Client: Here is the target, a bacterial coiled coil domain-containing protein: MDKKEYEQKMEKRLHDMDVEIGRMNAKADAAGADVRAGYQKEIRYLRERRQALKAKLNELRSSGTDAWQDIKLGTEQAWNDLSRAVKSAWSKFR

And the starting antibody Fv, numbered sequentially along each chain: VH: DVQLQESGPGLVKPSQSLSLTCTVTGYSITSVEFLNWIRQFPGNKLEWMGYINANGITEYNPSLKSRISITRDTSKNQFFLQLNSVTTEDTATYYCAILLQDLIYWGQGTLVTVSA VL: DIVLTQSPTIMSVSPGEKVTLTCSASSSVLDIYMYWYQQKPGSSPKVWIYSADNLASGVPARFSGSGSGTSYSLTISSMEAEDAASYFCLQDWDPSYTFGGGTKLELK

A model of the two together, with the target as the first chain:
Amino acid sequence: MDKKEYEQKMEKRLHDMDVEIGRMNAKADAAGADVRAGYQKEIRYLRERRQALKAKLNELRSSGTDAWQDIKLGTEQAWNDLSRAVKSAWSKFR
Amino acid sequence: DVQLQESGPGLVKPSQSLSLTCTVTGYSITSVEFLNWIRQFPGNKLEWMGYINANGITEYNPSLKSRISITRDTSKNQFFLQLNSVTTEDTATYYCAILLQDLIYWGQGTLVTVSA
Amino acid sequence: DIVLTQSPTIMSVSPGEKVTLTCSASSSVLDIYMYWYQQKPGSSPKVWIYSADNLASGVPARFSGSGSGTSYSLTISSMEAEDAASYFCLQDWDPSYTFGGGTKLELK
Repeated sequence: MDKKEYEQKMEKRLHDMDVEIGRMNAKADAAGADVRAGYQKEIRYLRERRQALKAKLNELRSSGTDAWQDIKLGTEQAWNDLSRAVKSAWSKFR
Repeated sequence: DVQLQESGPGLVKPSQSLSLTCTVTGYSITSVEFLNWIRQFPGNKLEWMGYINANGITEYNPSLKSRISITRDTSKNQFFLQLNSVTTEDTATYYCAILLQDLIYWGQGTLVTVSA
Repeated sequence: DIVLTQSPTIMSVSPGEKVTLTCSASSSVLDIYMYWYQQKPGSSPKVWIYSADNLASGVPARFSGSGSGTSYSLTISSMEAEDAASYFCLQDWDPSYTFGGGTKLELK
């Protein structure tokens, strides 16, 4: 997979994740008053992790083709961290 | 090192109840996101039966909802399956499985035969 | 419920050939919820690929996963004898797990 293909893949993933976080946020906002604040805290945490991934994607886009493999590793880590956080939050919401 | 072990009777008569225990070692079930029961029929088809989550809330496969119960005993680090009113169609290998972070860890499985 | 369809049910492949196994979902599933399992006769299923494209620990690098939405794939770049097994896809999205029917991969 070349760098441009990887960037496009990760941009789609970021978009799809934004949609998922938005769906979870709607569920959090509809939750009973006794759990709503905790769920909203989880949503803020997810958005922070999402920003970390976006920062890695921006770094990837600005890199040369000979340097991008190292940035790819950090991008994969940020994606995996976000994925774990989303799964953990979703287990609490559903 | 997380390990799961199923235990219980391997033979159950029709119309009786099937009861299984999953014993978890190497991790506290109070910290596990989902505690699952899954079965595999002859011919290898897999079916998710249900879970109990970290908050003690259960979800069941709709096809089993009228006759399944999943419970846990956090002091023994165990969780349990009860399936009522069994028929020969419930003959399967029964697995317990836990979701921990990104991964689902499976037990070794136990064959339960429902036969007159 | 989200239905996962795997075809073909049996695939015979010569050593060294590239293998692609497919899993189609009846509705879109976010890729982080998609898994692949390997199962050999007499053994429990083992997680092989998690979150669509992450290899589980100990899985050979010749395996890869890909896909999004309703279409997911497991690829073996070069078939080895030890890769002969049944492979199942699984989705872990609300409210229940569902499994594909599996593809039995045989060495020709």

What is the site like?

Consultant: It is mostly helical, with basic residues such as target Arg13 and Lys87, acidic Asp16 and Glu20, and aromatic Trp79 and Trp90. Every structure and outcome here is a computed view of the interface, not a laboratory measurement.

Client: How do light-chain aspartate 31 to glutamate and aspartate 92 to asparagine affect the bound state?

Consultant: Its predicted stability is about the same, so the start remains the working design. Glu31 keeps the salt bridge to target Arg13 and reaches Trp79, but nears like-charged Asp16. Neutral Asn92 gives up the bridge to target Arg94. Gains and losses may cancel.

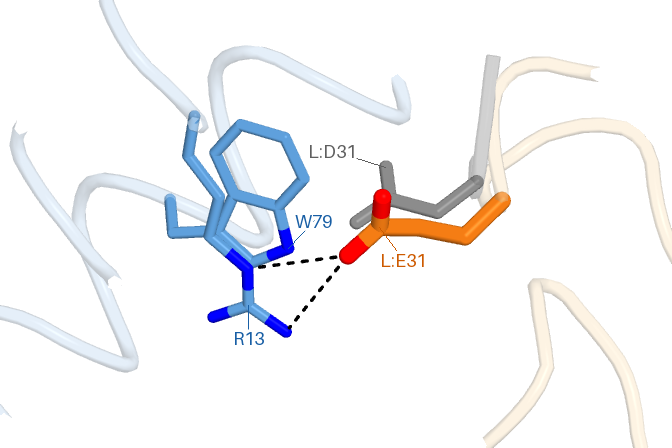
Light-chain aspartate 31 to glutamate beside target Arg13 and Trp79, with old side chains gray, new ones orange and target residues blue. Throughout, dashed lines are the polar contacts of just the one model drawn; the text goes by what most predictions agree on, which may be fewer bonds.

Client: Might heavy-chain glutamate 33 to phenylalanine, with light-chain leucine 30 to tyrosine and asparagine 54 to threonine, bind more poorly?

Consultant: Yes, far poorer binding is expected, and we drop them. Heavy-chain Glu33 rests on target Ser91, and light-chain Leu30 on Asp16 and Glu20. The variant has no reliable placement, so contacts cannot identify the cause.

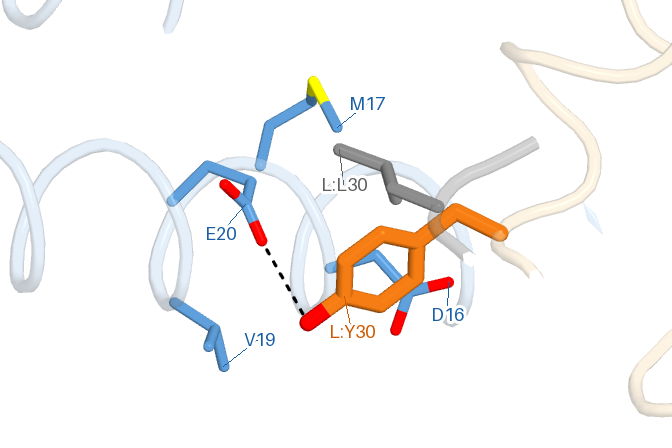
Light-chain leucine 30 to tyrosine near target Asp16, Met17, Val19 and Glu20.

Client: Light-chain leucine 30 to phenylalanine and tryptophan 93 to tyrosine: keep or toss?

Consultant: Keep both; predicted binding improves. Phe30 extends leucine's contacts to target Met17 and Trp79, plausibly good nonpolar partners for a ring. Tyr93 only grazes target Arg23, where tryptophan packs, and light-chain Asp92 loses its salt bridge. Neither edit is tested alone.

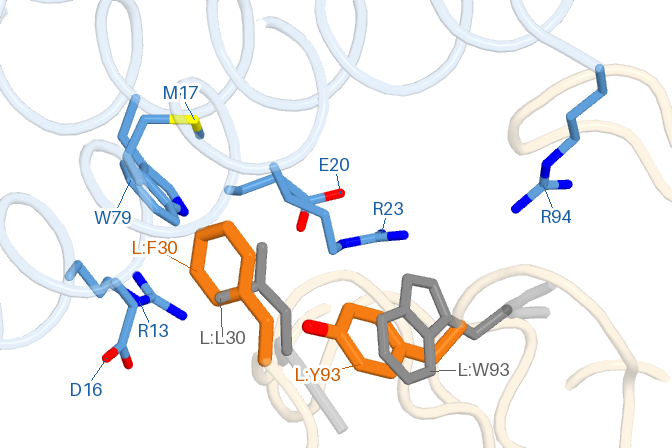
Light-chain leucine 30 to phenylalanine and tryptophan 93 to tyrosine, with target Met17, Arg23 and Trp79.

Client: After light-chain phenylalanine 30 to tryptophan, tyrosine 33 to phenylalanine and aspartate 94 to leucine, how well does it bind?

Consultant: Far less well than the working design, by prediction, with no dependable pose. The edits enlarge the ring against target Met17, remove the hydroxyl bonding to Glu20 and Trp90, and erase the charge pairing with Arg23 and Arg94. Any could contribute.

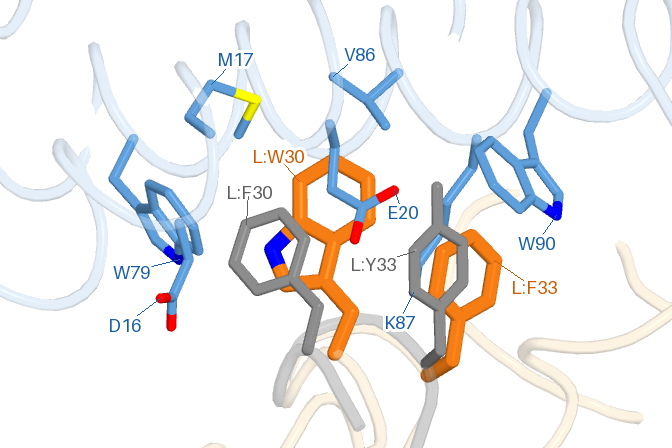
Light-chain phenylalanine 30 to tryptophan and tyrosine 33 to phenylalanine, with target Met17, Glu20, Trp79 and Trp90.

Client: If heavy-chain glutamine 101 to aspartate, light-chain aspartate 31 to glutamate and light-chain tyrosine 97 to leucine were the only differences, would binding stay the same?

Consultant: Yes, roughly, in the prediction, so the working design stands. Light-chain Glu31 preserves the bridge to target Arg13. The other two edits give up only glancing contacts with target Arg84 and Arg94, which probably costs little.

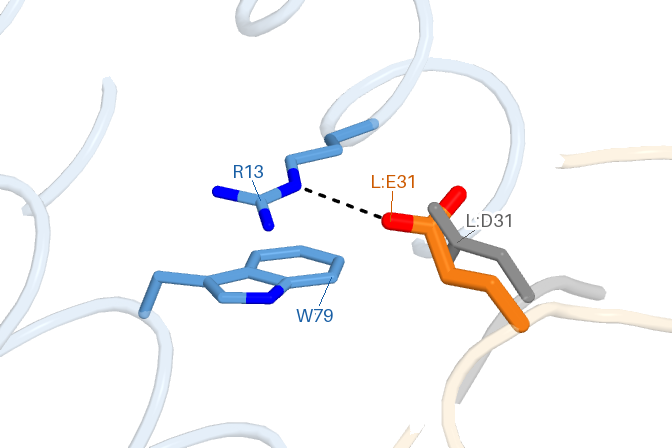
Light-chain aspartate 31 to glutamate beside target Arg13 and Trp79.

Client: True or false: heavy-chain phenylalanine 34 to threonine, asparagine 53 to tryptophan and glutamine 101 to valine strengthen binding.

Consultant: False; predicted binding weakens, so they go. Trp53 gains packing against target Trp90 and Ser91, but small Thr34 loses Ser91, and Val101 no longer brushes Arg84. The new ring apparently does not compensate.

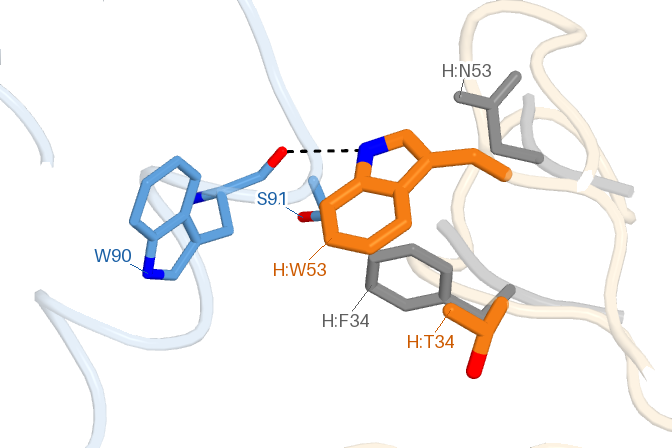
Heavy-chain asparagine 53 to tryptophan and phenylalanine 34 to threonine near target Trp90 and Ser91, with the old binder overlaid on the new pose.

Client: What do light-chain aspartate 31 to serine, aspartate 53 to serine and tyrosine 93 to histidine do to the bound state?

Consultant: They are predicted to destabilise it, and are dropped. The short, neutral serines abandon the salt bridges to target Arg13 and Lys9, while His93 stays as peripheral as tyrosine. That suggests this basic patch wants acidic partners.

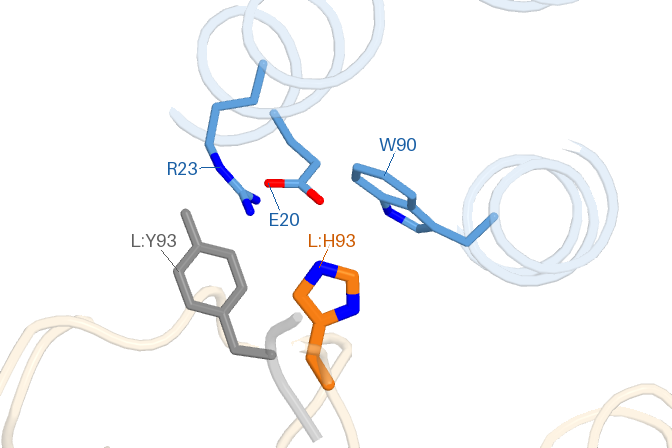
Light-chain tyrosine 93 to histidine near target Glu20, Arg23 and Trp90.

Client: Should we expect poorer binding from light-chain tyrosine 33 to alanine, asparagine 54 to serine and aspartate 94 to serine?

Consultant: Yes, it is predicted to be poorer, so we leave them. Ala33 touches target Trp90 but loses the ring's packing on Glu20 and Lys87. Ser54 leaves target Asn80, and Ser94 cannot form salt bridges with Arg23 and Arg94. Lost bulk and lost charge may both matter.

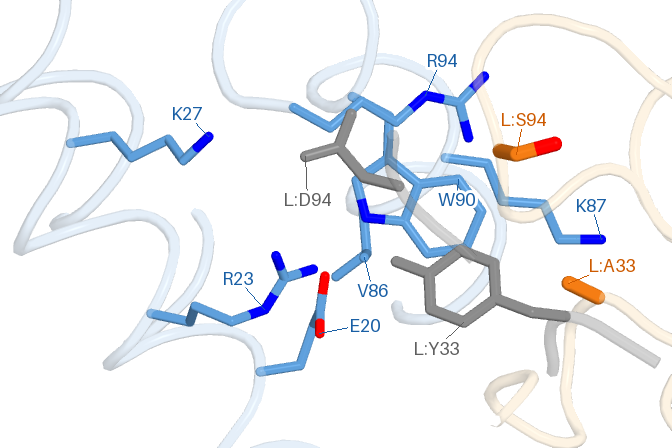
Light-chain tyrosine 33 to alanine and aspartate 94 to serine, with target Glu20, Arg23, Lys87, Trp90 and Arg94.

Client: Keep or toss light-chain aspartate 31 to glutamate, aspartate 53 to glutamate and tyrosine 93 to serine?

Consultant: Keep all three; computed binding improves. The longer acids retain the bridges to target Arg13 and Lys9, despite like charges nearby at Asp16 and Glu76. Ser93 sheds marginal contacts, and light-chain Asp94 gains a bridge to target Lys27. Glu31 appears in two earlier ties, so it may not drive this gain.

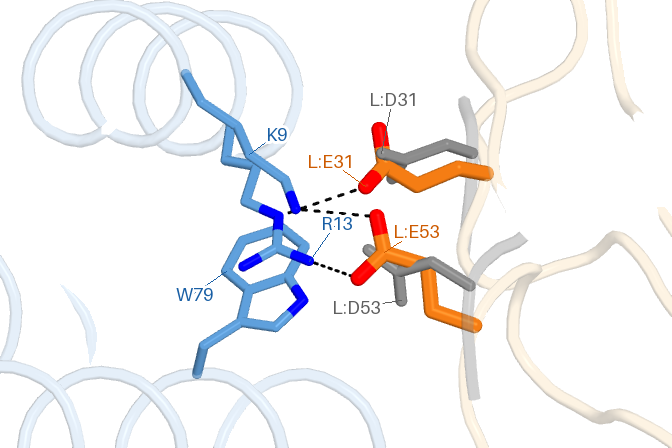
Light-chain aspartates 53 and 31 to glutamate beside target Lys9, Arg13 and Trp79.

Client: How well does it bind after light-chain isoleucine 32 to phenylalanine, tyrosine 33 to leucine and glutamate 53 to glycine?

Consultant: Far less well, the prediction says, with no credible pose; we discard them. Ile32 nestles among target Trp79, Ser83, Val86 and Lys87, where a ring may not fit. But the edits also remove Tyr33's ring and Glu53's salt bridges, so the cause is unresolved.

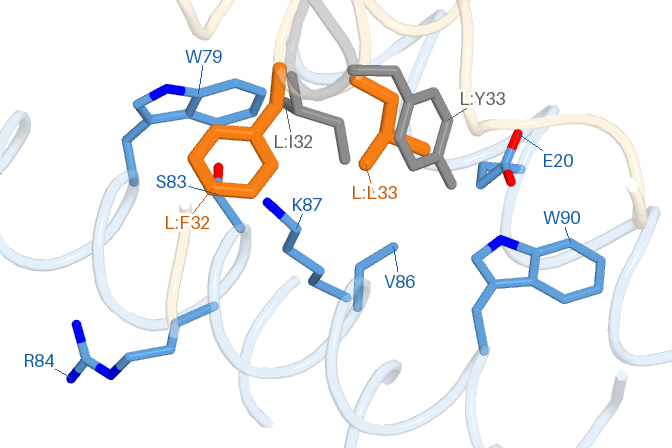
Light-chain isoleucine 32 to phenylalanine and tyrosine 33 to leucine, with target Trp79, Val86, Lys87 and Trp90.

Client: With heavy-chain phenylalanine 34 to histidine, plus light-chain tyrosine 33 to phenylalanine and serine 96 to proline, would binding stay the same?

Consultant: No, it is expected to increase, and these join the working design. Light-chain Phe33 loses its hydrogen bonds yet still packs against target Glu20, Lys87 and Trp90, suggesting the ring matters more than the hydroxyl. Heavy-chain His34 keeps target Ser91, and heavy-chain Asp102 gains a bridge to Arg84. Light-chain Pro96 makes no lasting contact but might stiffen its loop.

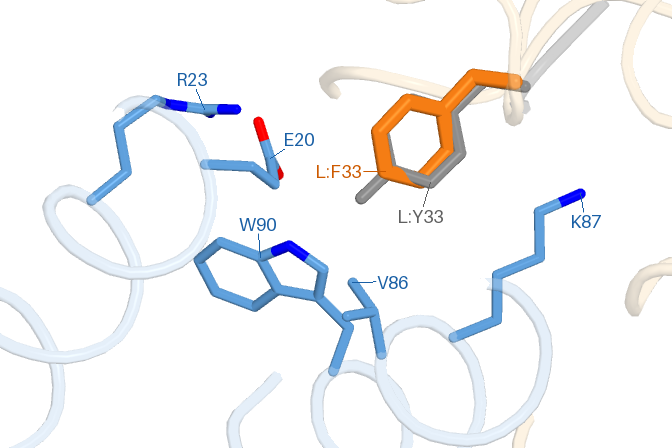
Light-chain tyrosine 33 to phenylalanine near target Glu20, Lys87 and Trp90.

Client: True or false: light-chain aspartate 94 to glutamate and proline 95 to leucine strengthen binding.

Consultant: False; predicted binding is essentially unchanged, and neither is adopted. Glu94 only skims target Arg23 and Arg94, losing both bridges, and Leu95 has no stable contact. A new backbone hydrogen bond between light-chain Asp92 and target Arg94 may compensate.

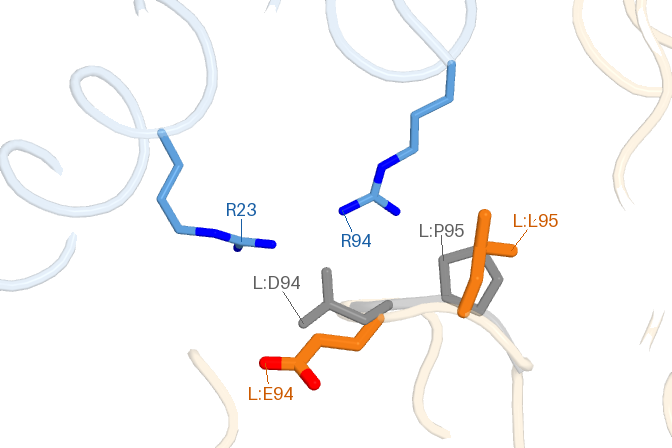
Light-chain aspartate 94 to glutamate and proline 95 to leucine near target Arg23 and Arg94.

Client: How does the bound state respond to heavy-chain asparagine 53 to tyrosine, with light-chain phenylalanine 30 to tryptophan and tyrosine 97 to glycine?

Consultant: It is strongly destabilised in the prediction, so they go. Heavy-chain Tyr53 still bonds to target Arg94, while light-chain Gly97 loses a faint contact there. Light-chain Trp30 adds target Val86, but its neighbours suffer: Glu31 loses target Arg13, and Phe33 loses Glu20 and Trp90. The larger ring may crowd its loop.

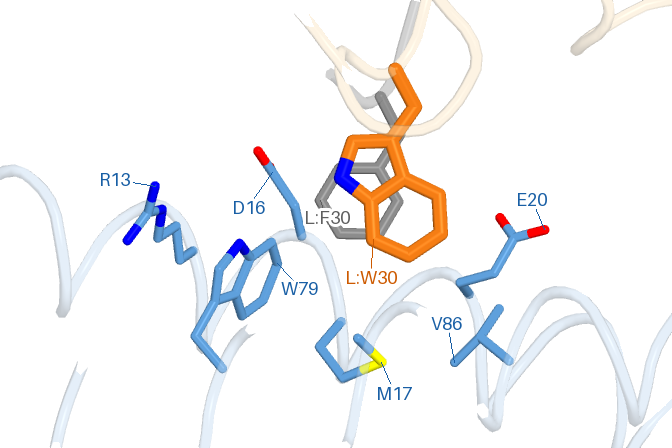
Light-chain phenylalanine 30 to tryptophan near target Arg13, Met17, Glu20, Trp79 and Val86.

Client: Might heavy-chain asparagine 53 to glutamine and asparagine 55 to glutamate bind more poorly?

Consultant: Yes, poorer binding is expected; we keep the asparagines. Gln53 loses the hydrogen bond to target Arg94's backbone, perhaps because it is too long, and Glu55 finds no partner. Contacts around target Lys87 also rearrange.

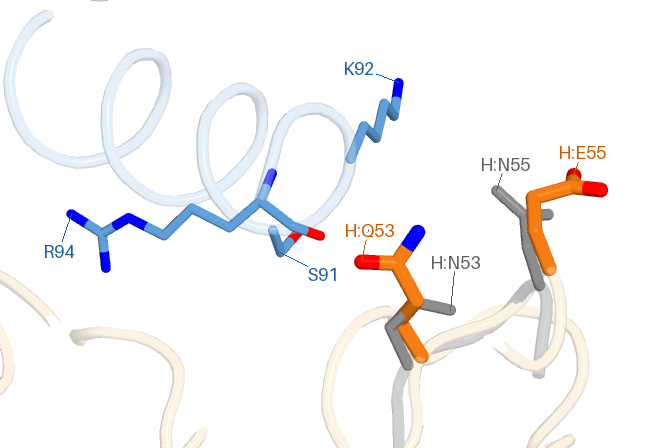
Heavy-chain asparagine 53 to glutamine and asparagine 55 to glutamate near target Ser91, Lys92 and Arg94.

Client: Heavy-chain histidine 34 to phenylalanine and glutamine 101 to aspartate, with light-chain serine 93 to tyrosine: keep or toss?

Consultant: Toss; predicted binding worsens greatly. Light-chain Tyr93 adds hydrogen bonds to target Glu20 and Arg23, but light-chain Phe33 comes off Glu20. Heavy-chain Phe34 keeps target Ser91, while Asp101 loses the packing glutamine now has on target Arg84 and Lys87. The new contacts may come at the expense of established ones.

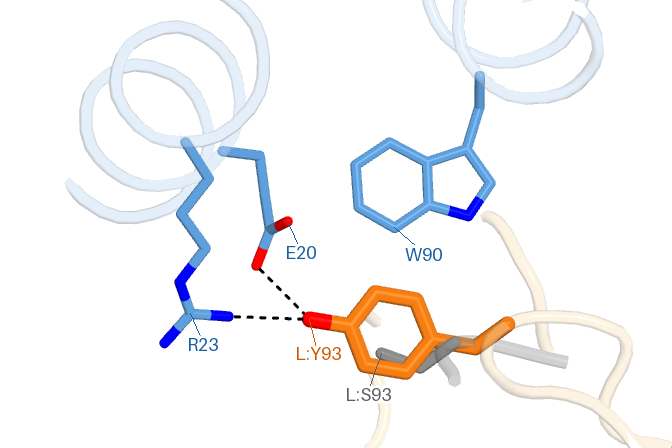
Light-chain serine 93 to tyrosine near target Glu20, Arg23 and Trp90.

Client: After heavy-chain asparagine 53 to threonine and leucine 100 to isoleucine, with light-chain aspartate 94 to glutamate, how does it bind?

Consultant: Probably less well, by prediction, so the working design stands. Heavy-chain Thr53 loses the bond to target Arg94, light-chain Glu94 again loses its bridges, and heavy-chain position 100 stays out of contact. Since Glu94 is tolerated in an earlier trial, suspicion leans toward Thr53.

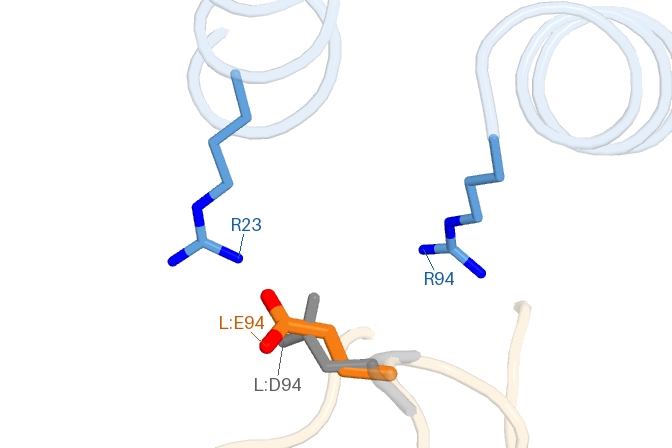
Light-chain aspartate 94 to glutamate near target Arg23 and Arg94.

Client: Would binding remain the same with heavy-chain valine 32 to isoleucine, alanine 54 to lysine and isoleucine 57 to glycine?

Consultant: No, it is predicted to increase, and we keep them. None of these positions holds the target before or after, so direct contacts do not explain it. The loops may settle differently: heavy-chain His34 gains a hydrogen bond to target Ser91's backbone, and heavy-chain Gln101 one to Lys87.

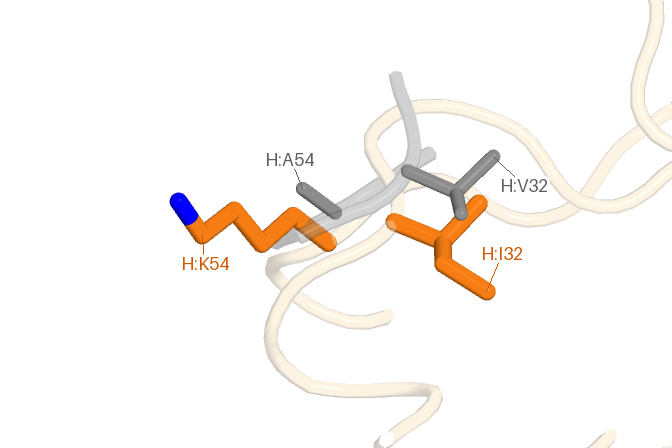
Heavy-chain valine 32 to isoleucine and alanine 54 to lysine, with no target residue close enough to draw.

Client: Which design is best overall?

Consultant: That last one, with a confidently modelled interface and far better predicted binding than the start: VH: DVQLQESGPGLVKPSQSLSLTCTVTGYSITSIEHLNWIRQFPGNKLEWMGYINKNGGTEYNPSLKSRISITRDTSKNQFFLQLNSVTTEDTATYYCAILLQDLIYWGQGTLVTVSA VL: DIVLTQSPTIMSVSPGEKVTLTCSASSSVFEIFMYWYQQKPGSSPKVWIYSAENLASGVPARFSGSGSGTSYSLTISSMEAEDAASYFCLQDSDPPYTFGGGTKLELK

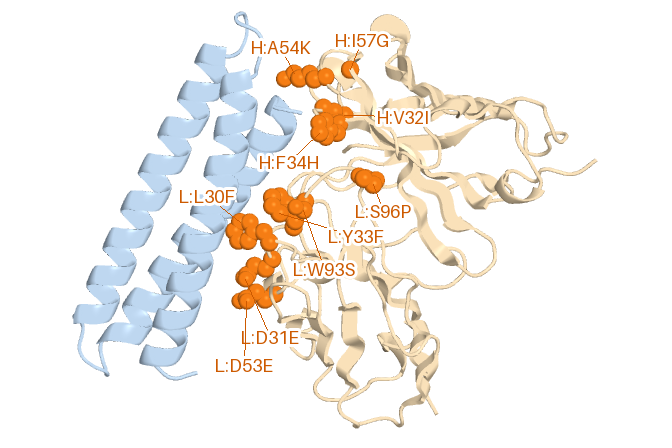
The final complex, target pale blue and binder pale orange, with side chains that differ from the start as orange spheres.

Client: So what does this target want?

Consultant: The predictions favor a nonpolar light-chain core: Phe30 against target Met17 and Trp79, Ile32 against Val86, and a ring at 33 against Lys87 and Trp90. Around it they favor acids: light-chain Glu31 and Glu53 for target Arg13 and Lys9, light-chain Asp94 for Arg23 and Arg94, and heavy-chain Asp102 for Arg84. Heavy-chain His34, Asn53 and Gln101 supply hydrogen bonds, and light-chain 93 does well as a small serine.

They disfavor tryptophan or tyrosine at light-chain 30, losing the ring at light-chain 33, neutralising light-chain 31 and 53, and replacing heavy-chain Asn53. Every trial combines edits, so these preferences remain inferences.